User: The target is a terminase from a viral metagenome, possibly just one domain: MSDVNYPLGYWKDFPGPYPQLVFADNARGLFAYGVKLKTKGFYGHFMWLIGPNELASQHWYFQRQKLDYYHNCYLKFVHNPSWSNLERIKILVAILNDLALPCYKTLYDVPGVIGQLFGLDWFNLPGFDFCSERGKYLQEVDSAYDLKYPNPSELNIWTKNSGRFEVSGRYTPG

The starting design is a 79-residue minibinder: SDEDEFFDELRKKLKKYYGFTDEEELEEFVSTIASAYSHYKEDGYEAAFDYLSEVFGPDNQMKIARALRSVLKLYKLSQ

Modelled complex:
């Protein structure tokens, strides 16, 4: 029904509603595949679509990105259709507040990442796991949100199992 | 005053980072934020949201969110 595959241009000019949860897969070959194997899930990255061609994404720091950066990724766009306009704005304001922080306040814990690499599989990229922490903005409007440090696949499964979210559509590269 | 400084800084940021090159459009947007701030002070978050939704149209989510963020920041500075 709403699980339709749209070209990237559709999402660049997406009429709304915002925000959308965005799950990404298969962008970077073996690294993305390794993250999926390590996390036992399909999706390797999570971010928010907050406006036309505007993603809020945690890489080294929390930043704005354009959809073109993900032109070679499978993307799934998800939202709660029952959110009021006020609820959508509360999420957006929380995201905007963090995007306005100096980049050094939203950096990954680099010393901790380095320490983990000595004891971790090189397929385990902390950035992918850490990106789904940005699911925390759901707490602004959803009292049932109970995840602590989810990976992208755990967050995806949570949205599916809650029964409150719908797929707005997908993008398939190529 | 602190409010005057806030609005001066807001005008600079809007010109520099958000492409407000038309002085009338810039002042209209700043005036809208000042009005929303008055609503926030008198009647709280939802009242400011309702005002901004009416002025910008309820579908203009990013304008509403950015304006409301400015209102909240100004309120925090006034405390």

Where do they meet?

Advisor: Mainly along the target's helical stretch from Asn85 to Ala100, flanked by strand residues Ile50 and Arg64 and a loop carrying Tyr18. The binder faces this site with its third and fourth helices. All structures and outcomes here come from a prediction model, with no binding measured.

User: What do E46Q, F49M and I64V do together?

Advisor: They are expected to hurt. Originally, binder Glu46 touches target Leu86, binder Phe49 covers target Asn85, Leu86 and Ile89, and binder Ile64 meets Ile89 too. The variant cannot be placed confidently. Losing a ring and a methyl group may loosen this hydrophobic patch.

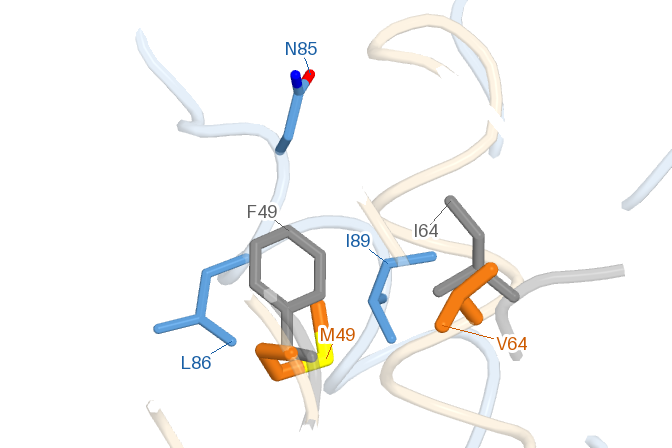
F49M and I64V overlaid on the earlier pose near target Asn85, Leu86 and Ile89, with old side chains gray, new ones orange and target residues blue. The close-ups each come from a single predicted structure, whose polar contacts are dashed; the text counts only contacts that most of the models share.

User: And E46K with Q61V?

Advisor: Predicted binding is weaker, and the pose becomes uncertain. Binder Gln61 rests against target Tyr18 and hydrogen-bonds to its backbone, which a valine side chain cannot do. The charge reversal beside target Leu86 could also contribute.

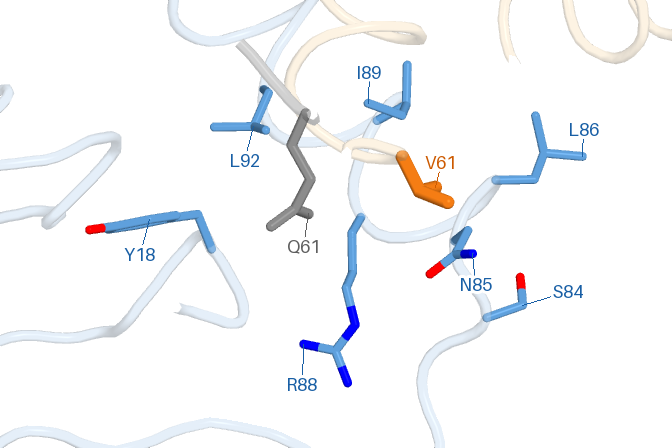
Q61V overlaid on the earlier pose near target Tyr18, Arg88 and Ile89.

User: How about F49R and R69W?

Advisor: The pair is predicted to impair binding, leaving no reliable pose. Binder Arg69 lies against target Leu96 and hydrogen-bonds to Asn97, a bond tryptophan may not preserve. F49R, meanwhile, puts charge where a ring covers hydrophobic surface.

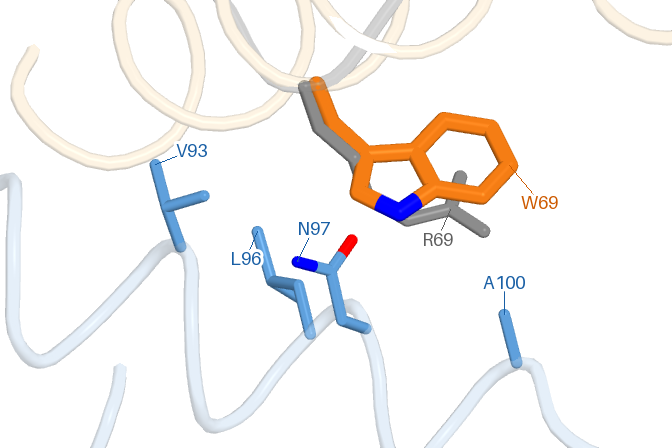
R69W overlaid on the earlier pose near target Leu96 and Asn97.

User: What about Y45I with R69Q?

Advisor: Predicted binding is stronger, so this becomes the working design. Binder Tyr45 leans on target Leu86 and Lys90, whereas isoleucine only grazes Lys90. Binder Gln69 keeps the Leu96 contact and Asn97 hydrogen bond. Elsewhere, binder Gln61 gains target Ile89, and binder Arg66 loses its salt bridge to target Glu54. These shifts do not clearly explain the gain.

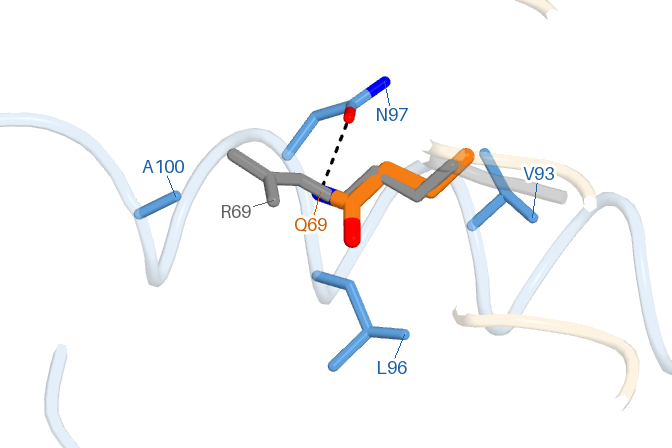
R69Q beside target Leu96 and Asn97.

User: What happens with E46R, R66H and L72Y?

Advisor: They are expected to hurt badly. In the working design, binder Glu46 touches target Leu86, binder Arg66 meets target Leu96 near the like-charged Arg64, and binder Leu72 brushes target Val93. With no trustworthy pose afterward, the cause is unclear.

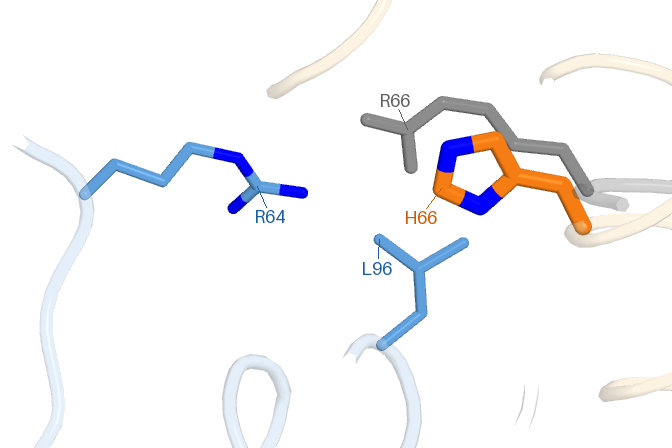
R66H near target Arg64 and Leu96.

User: And Q69R with K73N?

Advisor: This is predicted to improve binding, and both changes carry forward. Back as arginine, binder residue 69 keeps its hydrogen bond and spreads across target Val93, Leu96 and Asn97. Binder residue 73 only skims Asn97 either way. Arginine's longer reach plausibly helps, though its effect is not isolated.

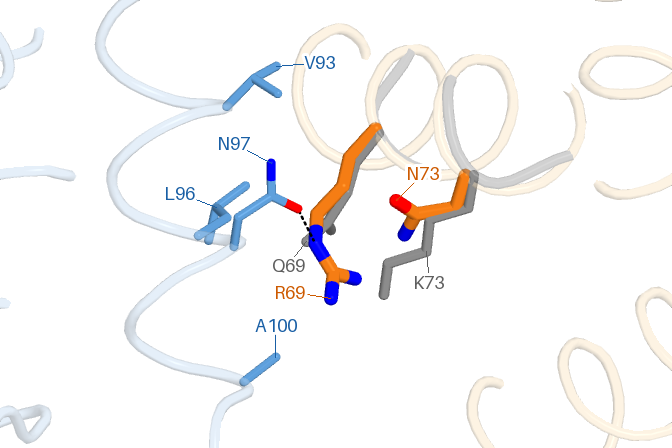
Q69R and K73N near target Val93, Leu96 and Asn97.

User: How do A65Q and R66M fare?

Advisor: Predicted binding is much weaker, with no dependable placement. Binder Ala65 nestles against target Ile89 and Leu92, where glutamine may not fit. Binder Arg66 has only glancing contact with target Glu54 and Leu96, so I suspect crowding at 65.

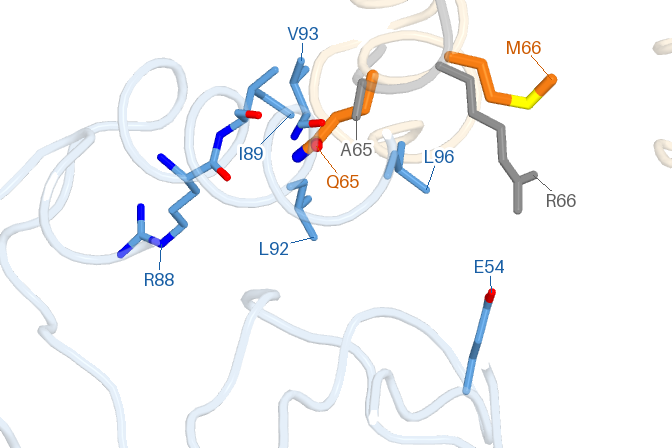
A65Q and R66M overlaid on the earlier pose near target Ile89, Leu92 and Leu96.

User: What about F7Y and H39E?

Advisor: They are expected to help, and join the working design. These positions, in the binder's first and second helices, make no lasting target contact before or after, so the interface offers no explanation.

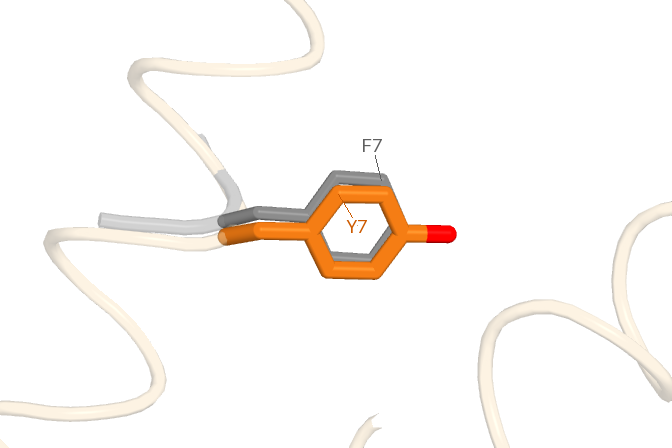
F7Y, with no target residue close enough to show.

User: And E46N, F49W and A65P?

Advisor: Together they are predicted to impair binding severely, and the pose is unresolved. Binder Glu46 only brushes target Leu86, but binder Phe49 and Ala65 both sit against target Ile89. Tryptophan may be too bulky there, and proline could distort the binder's fourth helix.

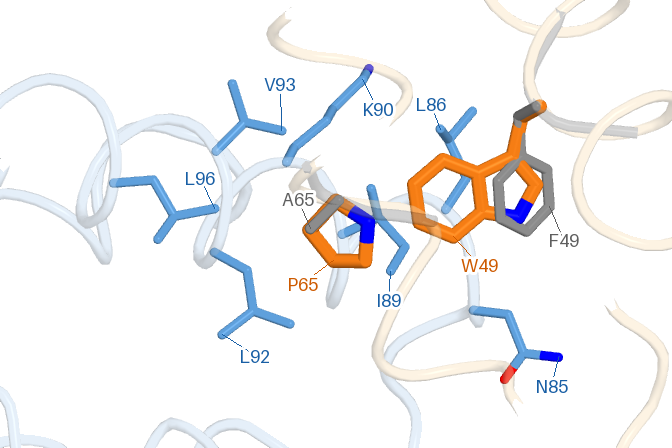
F49W and A65P overlaid on the earlier pose near target Leu86, Ile89 and Leu92.

User: What do P58A, A65T and R69N do?

Advisor: Predicted binding is far weaker, without a credible pose. Binder Pro58, in a loop, just grazes target Asn85. Likelier causes are threonine's branching against target Ile89 and Leu92, or asparagine being too short to bond with target Asn97 as arginine and glutamine do.

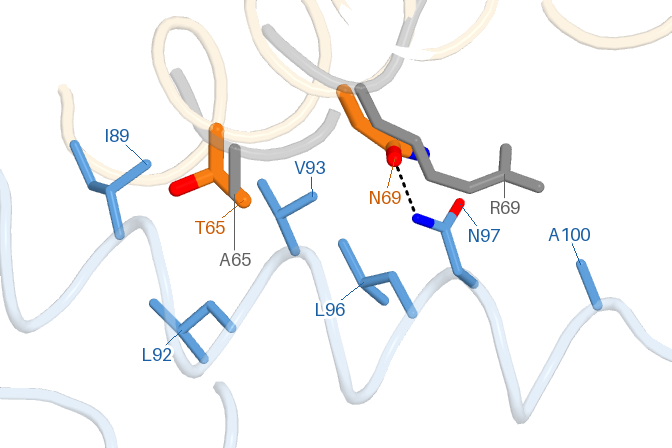
R69N and A65T near target Ile89, Leu92 and Asn97.

User: How about F56L, Q61D and R66L?

Advisor: These are predicted to improve binding, and all are kept. Binder Asp61 retains glutamine's contacts with target Tyr18 and Ile89, including the hydrogen bond, and adds a salt bridge to target Arg88. Binder Leu66 settles on target Leu96 and removes a positive charge near target Arg64. Binder residue 56 stays off the interface.

Binder Tyr17 also gains a backbone hydrogen bond with target Arg64, while binder Ala65 loses target Ile89. Better charge matching probably contributes, but no single change can take the credit.

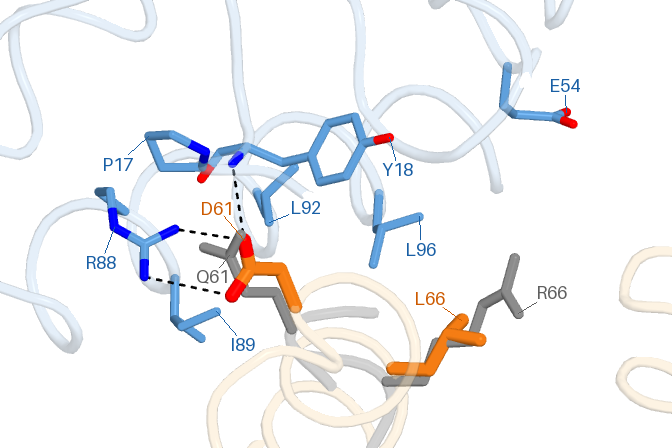
Q61D and R66L near target Tyr18, Arg88 and Leu96.

User: And L66I alone?

Advisor: Predicted binding is about the same, so leucine stays. Isoleucine, branching nearer the backbone, makes only faint contact with target Leu96, suggesting that close packing here matters little.

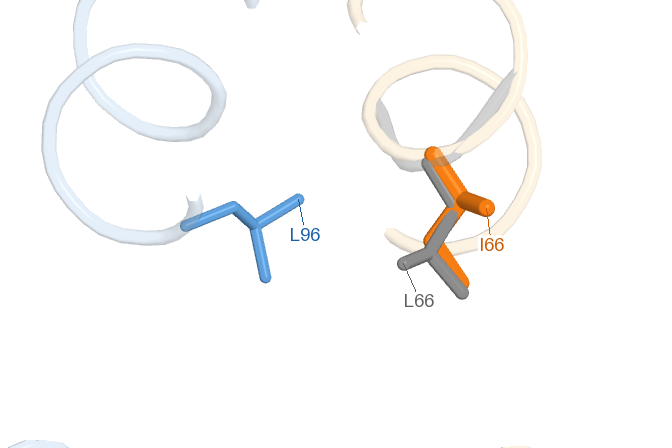
L66I beside target Leu96.

User: What does Y17N do?

Advisor: It is expected to help, and enters the working design. Binder residue 17, in the first helix, makes the same backbone hydrogen bond with target Arg64 before and after. The benefit belongs to this change, though the contacts do not reveal why.

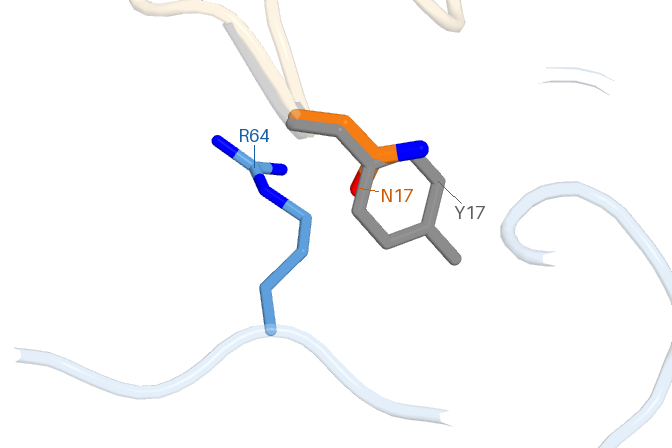
Y17N beside target Arg64.

User: What about D2L?

Advisor: Predicted binding is essentially unchanged, and it is not kept. Near the start of the binder's first helix, neither side chain engages the target.

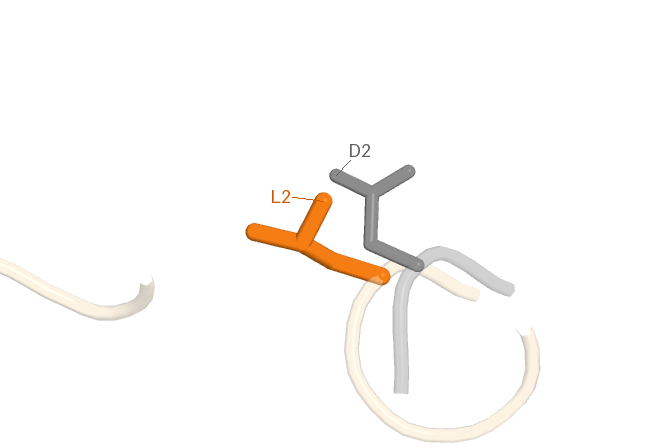
D2L, with no target residue within range.

User: And S35D, S38D and P58A?

Advisor: They are expected to make little difference, so the working design stands. The binder's two second-helix positions and its loop position have no persistent target contact in either form. This also suggests P58A is not behind the earlier loss alongside A65T and R69N.

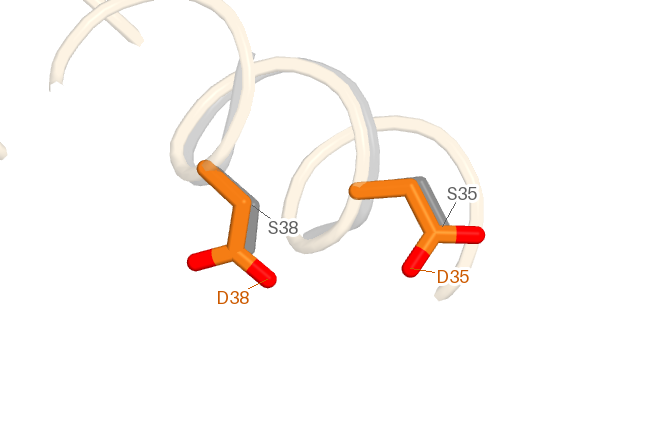
S35D and S38D, with no target residue nearby.

User: Which design comes out best overall?

Advisor: The one carrying F7Y, Y17N, H39E, Y45I, F56L, Q61D, R66L and K73N. Its predicted binding is far stronger than the starting design's, and its interface is modelled confidently: SDEDEFYDELRKKLKKNYGFTDEEELEEFVSTIASAYSEYKEDGIEAAFDYLSEVLGPDNDMKIALALRSVLNLYKLSQ

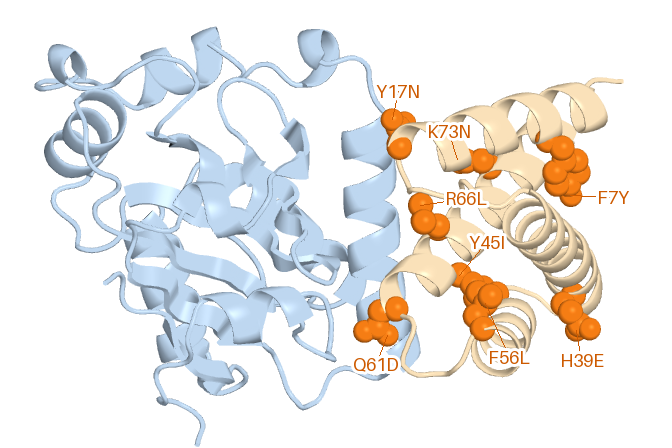
The final complex, with the target pale blue, the binder pale orange and side chains differing from the start as orange spheres.

User: So what does this target want from a binder?

Advisor: The predictions favor hydrophobic cover along the target helix. Binder Phe49 covers target Leu86 and Ile89, binder Ile64 also meets Ile89, a small Ala65 fits against target Leu92, and binder Leu68 meets target Val93. Binder Met62, Tyr18 and Leu66 gather around target Leu96, with isoleucine also tolerated at 66.

Around that core, they favor polar partners: an acidic binder residue 61 for target Arg88 and the Tyr18 backbone, a long hydrogen-bonding residue such as arginine at 69 for target Asn97, and asparagine at 17, which has a backbone hydrogen bond with target Arg64.

They disfavor replacing binder Phe49, enlarging Ala65 or making it proline, and putting valine at 61 or tryptophan or asparagine at 69. Each of those warnings comes from combined changes, so it is an inference rather than a firm rule.